# Designing a minibinder against the sigma 54 DNA-binding domain

The target is the DNA-binding domain of a bacterial protein of the RNA polymerase sigma factor 54 family. The site is mostly helical and rich in arginine and lysine.

Target sequence: MPRSQEGLTELSSVAVREMIRKMVEEEDPNHPLKDQEIVGRLKAQNVELARRTVAKYRMELSIPSASRRKRLS

Starting binder, 90 residues: SNAADDAAVAEMEKDPDALLQMVESLVDAVDDLIEKKPGKAAKLRRLKRKLLKQAAKVGKDPKNASESDMKRLRKLYYELDKENERVLAQ

A model of the two together, with the target as the first chain:
């Protein structure tokens, strides 16, 4: 069965969103992870995403930006 | 760039608050890059200043931001994002 681009992208999106959620849940609240830092951690796990895509997934998870999370902590 | 990722970002840019959060994410990355590569950052600093001025204008009342202000904000966002990627690749 040929892989569809949408099917592969959807599976990666679900997995990546859960990785991002876990990273934020485990972050040091005094040093929230910037989106570019999340990009680096994903790349270390062989997941290459643009910073803007990480930001999109983070916002879909209702997680504020690093600067806004710093103010809330 | 991933075409599906670009399409998803384009949809989010229609919402002023989402676009402002994208701006925050980009400016954080640009600030880090300016610190790491200060000799290559002149255009980054200039574009960041323009973007932040426009973002402040939209941010005063995002619900009532004009389409022309939103178009300018998106244009400046993409210009800075492009320059950030160019400097990163060096």
């Amino acid at each position: 069965m040929p892989r569809s681009q949408e099917g592969l992208t959807e599976l990666s999106s679900v997995a990546v969103r859960e990785m991002i959620r876990k990273m934020v849940e485990e972050e040091d609240p005094n040093h929230p992870l910037k989106d570019q830092e999340i990009v680096g951690r994903l790349k270390a796990q062989n997941v290459e995403l643009a910073r803007r895509t990480v930001a999109k997934y983070r916002m879909e998870l209702s997680i504020p930006s690093a600067s806004r999370r710093k103010r809330l902590s | 760039s991933n075409a599906a990722d670009d399409a998803a970002v384009a949809e989010m840019e229609k919402d002023p608050d989402a676009l402002l959060q994208m701006v925050e994410s980009l400016v954080d990355a640009v600030d880090d890059l300016i610190e790491k590569k200060p000799g290559k950052a002149a255009k980054l600093r200039r574009l960041k200043r323009k973007l932040l001025k426009q973002a402040a204008k939209v941010g005063k009342d995002p619900k009532n931001a004009s389409e022309s202000d939103m178009k300018r904000l998106r244009k400046l966002y993409y210009e800075l994002d492009k320059e950030n990627e160019r400097v990163l690749a060096q």

The binder's first helix lies against target Arg52, Thr53, Lys56 and Met59. Its second reaches across the site, from Arg68 to Lys34, and its fourth meets Arg51.

All structures here are computer models, and all outcomes are predictions drawn from them, not measurements. Every mutation is in the binder. Each variant is compared with the baseline, the best design so far, and its mutations are kept only if it improves on that design.

## 1. Positions 4, 81 and 85

We change alanine 4 to arginine, aspartate 81 to serine and glutamate 85 to valine. Ala4 has no stable contact, Asp81 forms a salt bridge with target Arg51, and Glu85 grazes target Arg52. If tested, this variant should come out far behind the baseline. No reliable pose emerges. Removing two acids beside arginines may weaken the attraction.

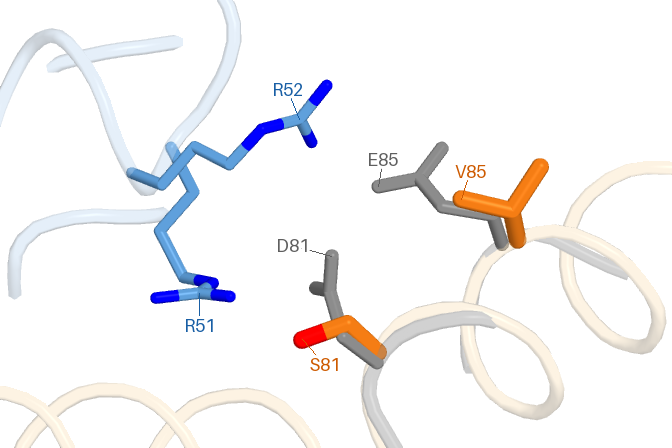
Aspartate 81 to serine and glutamate 85 to valine, overlaid on the baseline pose, with old side chains gray, new ones orange and target Arg51 and Arg52 blue. Dashes in these pictures mark polar contacts in a single prediction; the discussion ignores those that don't recur across predictions.

## 2. Positions 8 and 18

The mutations are alanine 8 to glycine and alanine 18 to threonine. Ala8 rests against target Lys56, while Ala18 brushes target Met59. The variant is predicted to bind about as strongly as the baseline, which stays. Thr18 packs against Met59, but Gly8 loses its contact, and binder Asp5, Val9 and Met12 each lose a partner. Gains and losses may cancel.

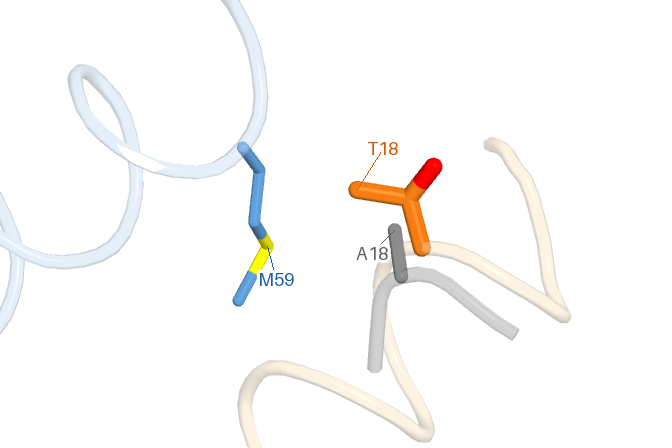
Alanine 18 to threonine, with target Met59.

## 3. Positions 6, 22 and 32

Next come aspartate 6 to glycine, methionine 22 to isoleucine and aspartate 32 to tryptophan. The aspartates pair with target Arg52 and Lys34 respectively, and Met22 nestles against target Arg52, Ala55 and Met59. With these installed, the binder is expected to prove far inferior. Its placement becomes uncertain, plausibly because two salt bridges go and a branched residue replaces flexible methionine.

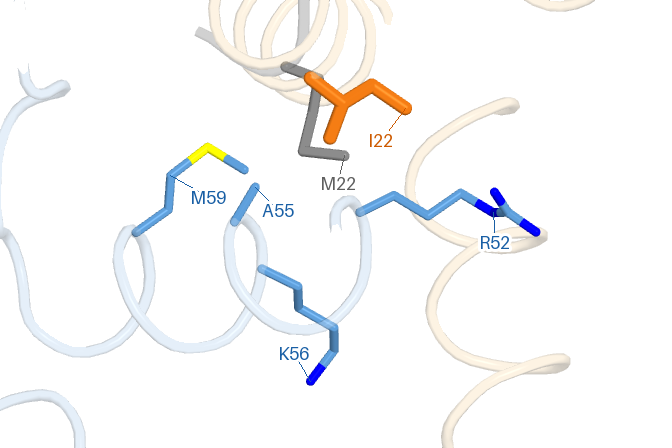
Methionine 22 to isoleucine, with target Arg52, Ala55, Lys56 and Met59.

## 4. Positions 21, 25 and 29

We change glutamine 21 to phenylalanine, serine 25 to tryptophan and alanine 29 to tryptophan. Gln21 lies against target Met59 and Arg68, Ser25 hydrogen-bonds to target Asp35 and Arg51, and Ala29 skims target Gln36 and Arg51. This variant should trail the baseline badly. No dependable complex is modelled. Three aromatics on one helix face probably crowd this polar surface.

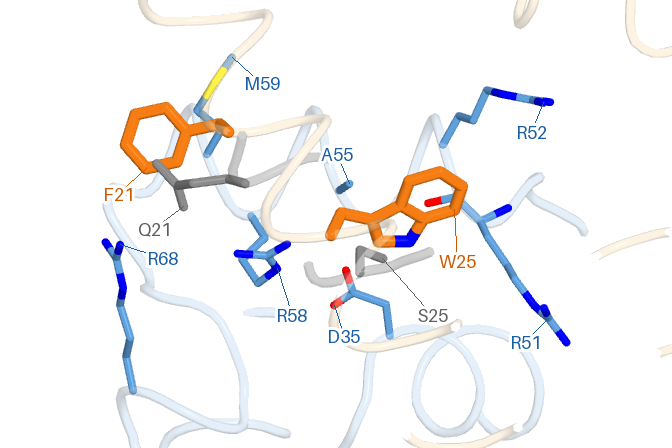
Serine 25 to tryptophan and glutamine 21 to phenylalanine, with target Asp35, Arg51, Met59 and Arg68.

## 5. Positions 18, 24 and 29

This variant takes alanine 18 to tyrosine, glutamate 24 to aspartate and alanine 29 to arginine. Both alanines touch the target lightly, while Glu24 hydrogen-bonds to target Ser65 and pairs with target Arg68. Predicted binding is much weaker than the baseline's. The pose is unresolved. Aspartate may be too short, and Arg29 may repel target Arg51.

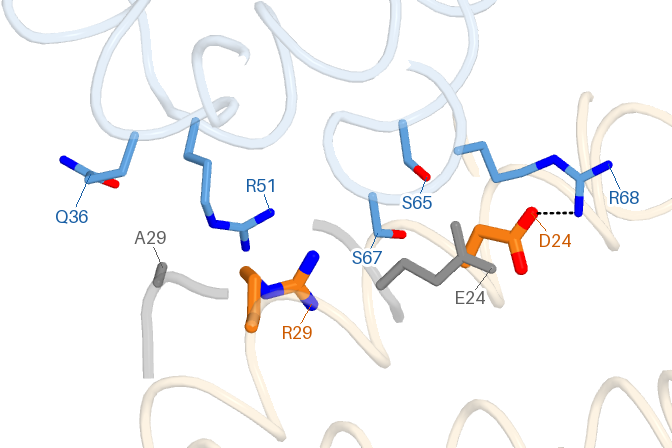
Glutamate 24 to aspartate and alanine 29 to arginine, with target Gln36, Arg51, Ser65 and Arg68.

## 6. Positions 21 and 26

Consider glutamine 21 to histidine and leucine 26 to tyrosine. Gln21 contacts target Met59 and Arg68, and Leu26 leans on target Arg51. With this pair installed, we expect a much poorer binder. The model finds no convincing placement. Rigid rings may fit badly where aliphatic side chains sat.

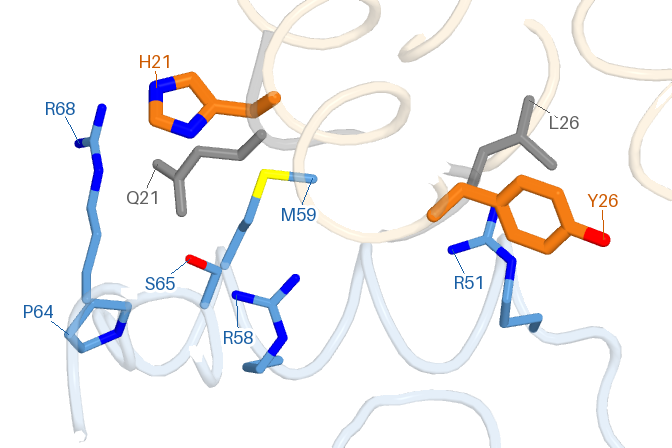
Glutamine 21 to histidine and leucine 26 to tyrosine, with target Arg51, Met59 and Arg68.

## 7. Positions 29 and 81

We change alanine 29 to threonine and aspartate 81 to glutamate. Ala29 grazes target Gln36 and Arg51, and Asp81 pairs with that arginine. If tested, the variant should come out behind the baseline. Yet Thr29 packs against both neighbours, and Glu81 bridges to target Arg51 and Arg52. These added contacts do not explain the decline.

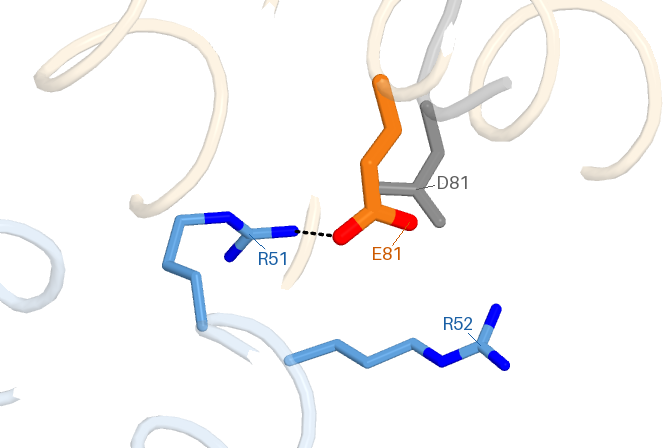
Aspartate 81 to glutamate, with target Arg51 and Arg52.

## 8. Positions 26 and 28

Here leucine 26 to tyrosine accompanies aspartate 28 to glutamate. Leu26 sits against target Arg51, and Asp28 against target Lys34. The variant is predicted to bind far less strongly than the baseline. Its pose is unreliable. Tyr26, shared with variant 6, is a suspect, although it is never tried alone.

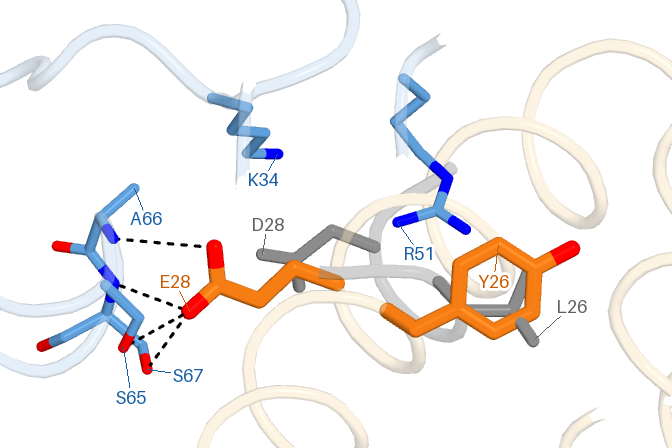
Aspartate 28 to glutamate and leucine 26 to tyrosine, with target Lys34 and Arg51.

## 9. Positions 8, 24 and 81

The mutations are alanine 8 to arginine, glutamate 24 to serine and aspartate 81 to tyrosine. Ala8 touches target Lys56, while the two acids pair with target Arg68 and Arg51 respectively. The resulting binder is expected to be greatly inferior. No trustworthy arrangement appears. All three mutations make the binder more positive, which probably suits this basic site poorly.

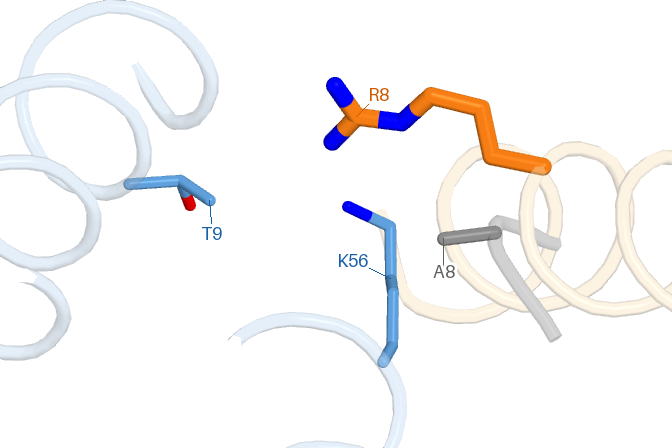
Alanine 8 to arginine, overlaid on the baseline pose, with target Thr9 and Lys56.

## 10. Positions 17, 26 and 85

We change aspartate 17 to asparagine, leucine 26 to methionine and glutamate 85 to aspartate. Asp17 pairs with target Arg68, Leu26 contacts target Arg51, and Glu85 brushes target Arg52. This variant should fall behind the baseline. Met26 keeps its contact, but Asn17 and Asp85 hold none, and binder Met22 loses its packing. The lost bridge and packing could both contribute.

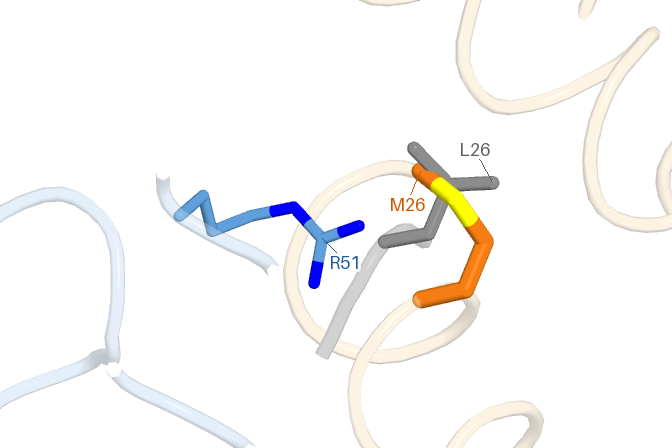
Leucine 26 to methionine, with target Arg51.

## 11. Positions 6 and 24

Two acids become amides: aspartate 6 to asparagine and glutamate 24 to glutamine. Asp6 pairs with target Arg52, while Glu24 engages target Ser65 and Arg68. Binding is predicted to be weaker than the baseline's. Asn6 has no lasting contact, and Gln24 only skims target Ser65 and Ser67. Since shape hardly changes, charge probably matters at one or both positions.

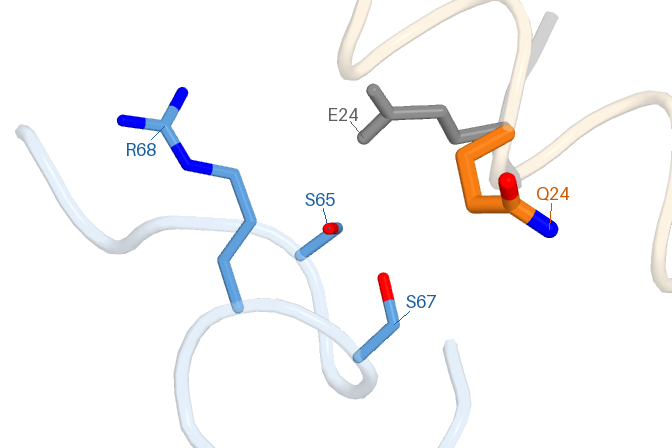
Glutamate 24 to glutamine, with target Ser65, Ser67 and Arg68.

## 12. Positions 25 and 28

Next are serine 25 to lysine and aspartate 28 to isoleucine. Ser25 hydrogen-bonds to target Asp35 and Arg51, and Asp28 adjoins target Lys34. With these installed, the binder is expected to prove much worse. The model cannot place it with confidence. Lysine may be too long for serine's space, and isoleucine offers Lys34 no opposite charge.

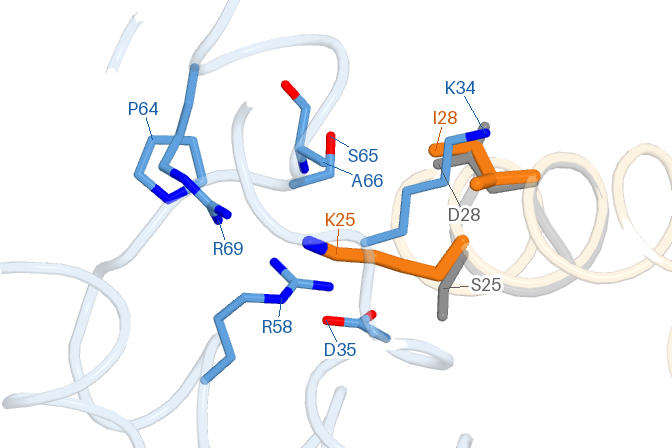
Serine 25 to lysine and aspartate 28 to isoleucine, overlaid on the baseline pose, with target Lys34, Asp35 and Arg58.

## 13. Positions 5, 8 and 77

We change aspartate 5 to asparagine, alanine 8 to glutamate and tyrosine 77 to aspartate. Asp5 hydrogen-bonds to target Thr53, Ala8 touches target Lys56, and Tyr77 hydrogen-bonds to target Arg51. If tested, this variant should come out far ahead, so it becomes the baseline.

Glu8 keeps the packing against Lys56 and adds a salt bridge. Asp77 and the binder's unchanged Glu13 both pair with target Arg52, while Asn5 only brushes target Thr53 and Lys56. Better charge matching is the likely reason, though no single mutation can be credited.

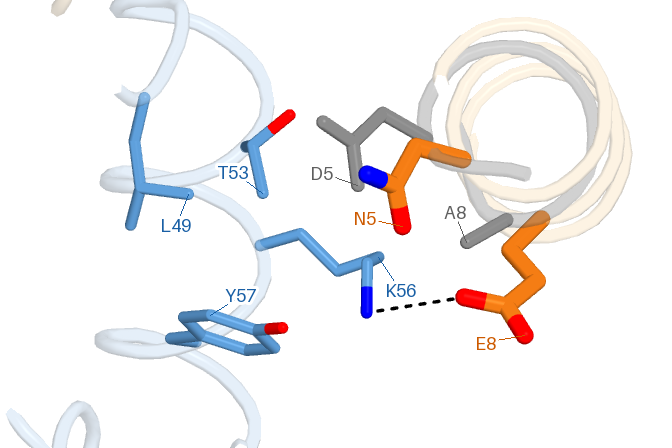
Aspartate 5 to asparagine and alanine 8 to glutamate, with target Thr53 and Lys56.

## 14. Positions 28 and 32

The mutations are aspartate 28 to serine and aspartate 32 to glutamate. Asp28 lies against target Lys34, and Asp32 forms a salt bridge with it. The variant is predicted to bind much less strongly than the baseline. Ser28 scarcely reaches Lys34, and binder Glu8 loses its packing against target Lys56. Glu32 keeps the bridge but approaches target Glu37, which may repel it.

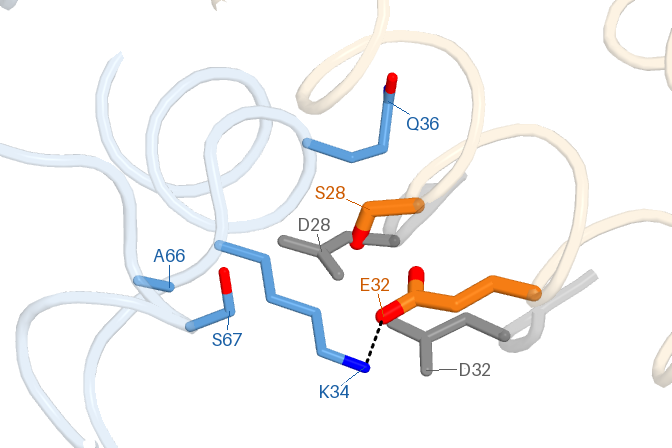
Aspartate 32 to glutamate and aspartate 28 to serine, with target Lys34 and Gln36.

## 15. Positions 25 and 81

Consider serine 25 to glutamate and aspartate 81 to tyrosine. Both original residues engage target Arg51, and Ser25 also hydrogen-bonds to target Asp35. With these installed, we expect a far inferior binder. No credible pose results. Glutamate may crowd and repel Asp35, while tyrosine cannot replace the salt bridge.

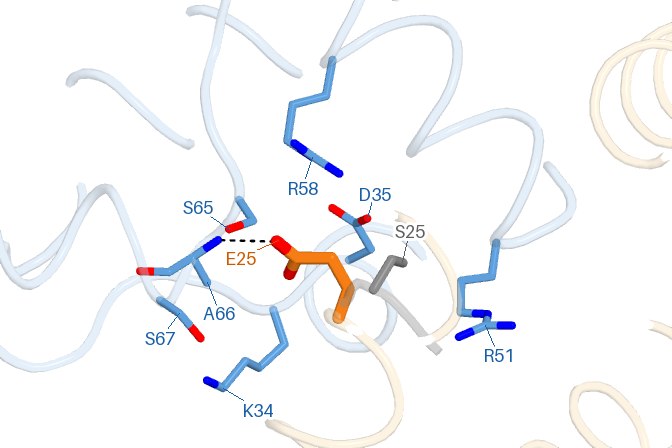
Serine 25 to glutamate, with target Asp35, Arg51 and Arg58.

## 16. Positions 22 and 77

We change methionine 22 to glutamate and revert aspartate 77 to tyrosine. Met22 now contacts target Arg52, Ala55, Lys56 and Met59, and Asp77 pairs with Arg52. This variant should come out far behind the baseline.

Glu22 retains only Met59, while Tyr77 hydrogen-bonds to target Arg51 and Arg52. Binder Glu8 and Glu13 lose their bridges, and binder Met12 leaves Lys56. A charge in this nonpolar patch, the loss of Asp77, or both may be responsible.

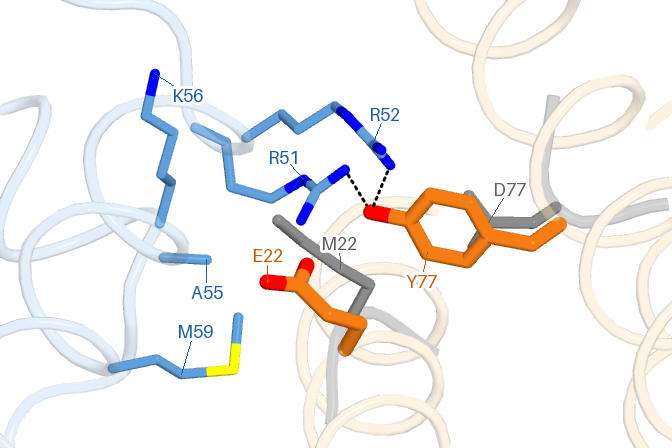
Methionine 22 to glutamate and aspartate 77 to tyrosine, with target Arg51, Arg52, Ala55 and Met59.

## 17. Positions 9 and 88

This variant takes valine 9 to isoleucine and leucine 88 to arginine. Val9 rests against target Arg52 and Lys56, and Leu88 grazes target Gln36. It is predicted to bind more strongly than the baseline and replaces it.

Ile9 keeps both contacts, and Arg88 packs against Gln36. Binder Asn5 gains a hydrogen bond to target Thr53, although binder Glu8 loses its packing against Lys56. Isoleucine's extra carbon may fit the aliphatic stems of the basic residues better, but either mutation could supply the gain.

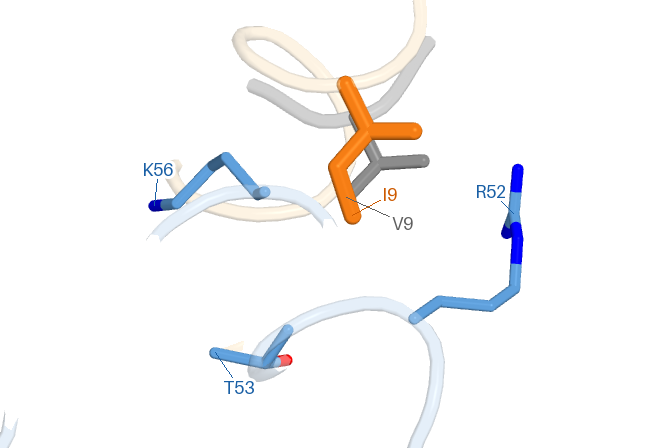
Valine 9 to isoleucine, with target Arg52, Thr53 and Lys56.

## 18. Positions 1, 9 and 25

We change serine 1 to tyrosine, isoleucine 9 to glutamine and serine 25 to glutamine. Ser1 has no stable contact, Ile9 lies against target Arg52 and Lys56, and Ser25 hydrogen-bonds to target Asp35 and Arg51. The resulting binder is expected to prove far inferior.

The pose shifts. Tyr1 stays unengaged, and both glutamines make only glancing contacts. Binder Met12 reaches target Glu60, but binder Asn5 loses its hydrogen bonds and Glu8 its bridge. Lost nonpolar packing at 9 and added bulk at 25 are plausible causes.

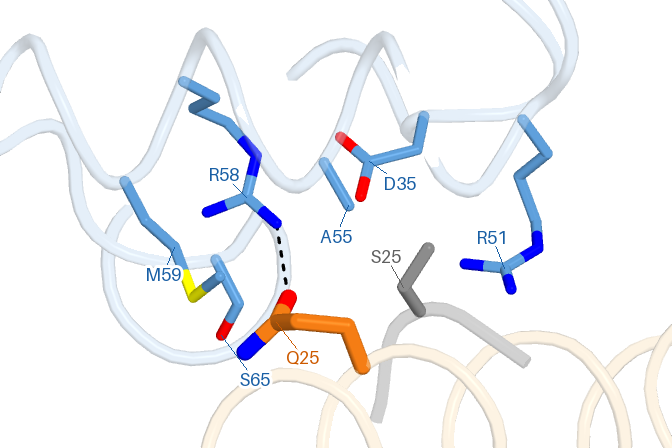
Serine 25 to glutamine, with target Asp35, Arg51, Arg58 and Ser65.

## 19. Positions 13, 20 and 24

The mutations are glutamate 13 to glutamine, leucine 20 to valine and glutamate 24 to histidine. Glu13 pairs with target Arg52, Leu20 brushes target Arg68, and Glu24 engages target Ser65 and Arg68. If tested, the variant should come out behind the baseline.

None of the new residues holds a contact. Binder Asp17 also loses Arg68, and binder Gln21 loses hydrogen bonds to target Arg58 and the Ser65 backbone. Removing two acids probably loosens the surrounding polar network.

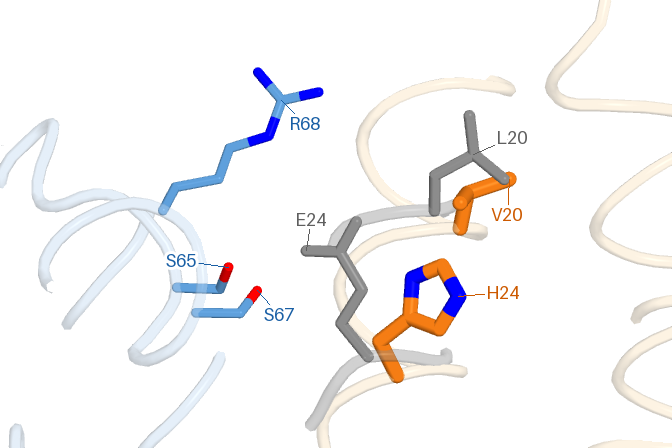
Glutamate 24 to histidine and leucine 20 to valine, with target Ser65, Ser67 and Arg68.

## What this target wants from a binder

The best design is variant 17, which carries Asn5, Glu8, Ile9, Asp77 and Arg88. It is predicted to bind far better than the start, and its interface is modelled with confidence.

Final sequence: SNAANDAEIAEMEKDPDALLQMVESLVDAVDDLIEKKPGKAAKLRRLKRKLLKQAAKVGKDPKNASESDMKRLRKLDYELDKENERVRAQ

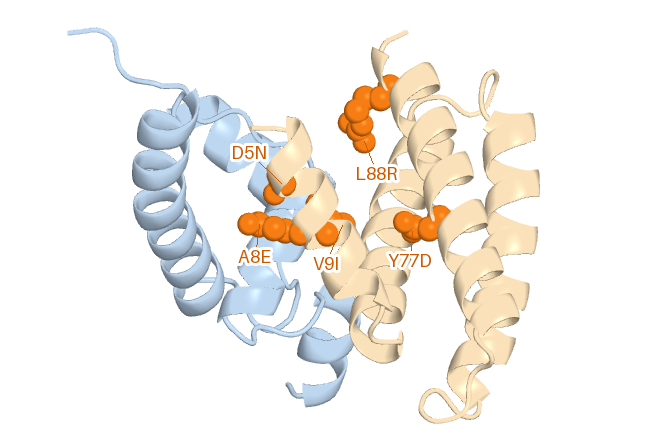
The final complex, with the target pale blue, the binder pale orange and side chains that differ from the start as orange spheres.

Because mutations come in groups, the lessons for single positions are inferences. The predictions favor acids facing the target's basic residues: Glu8 at Lys56, Glu13 at Arg52, Asp17 and Glu24 at Arg68, Asp28 at Lys34, and Asp81 at Arg51. Asp77 arrives with the largest gain, although its bridge is absent from the final model.

Between these charges, the predictions favor nonpolar packing from binder Ile9, Met12, Met22 and Leu26, against target Ala55, Met59 and the stems of Arg51, Arg52 and Lys56. Binder Asn5, Gln21 and Ser25 supply hydrogen bonds, and Arg88 contacts target Gln36. Position 25 appears to need a small polar residue, since every variant enlarging it fares much worse.

The predictions disfavor rings at binder positions 21, 25 and 26, polar replacements at 9 and 22, and neutralizing the acids that face arginines. Even added negative charge needs care, as it may be repelled near target Asp35 or Glu37.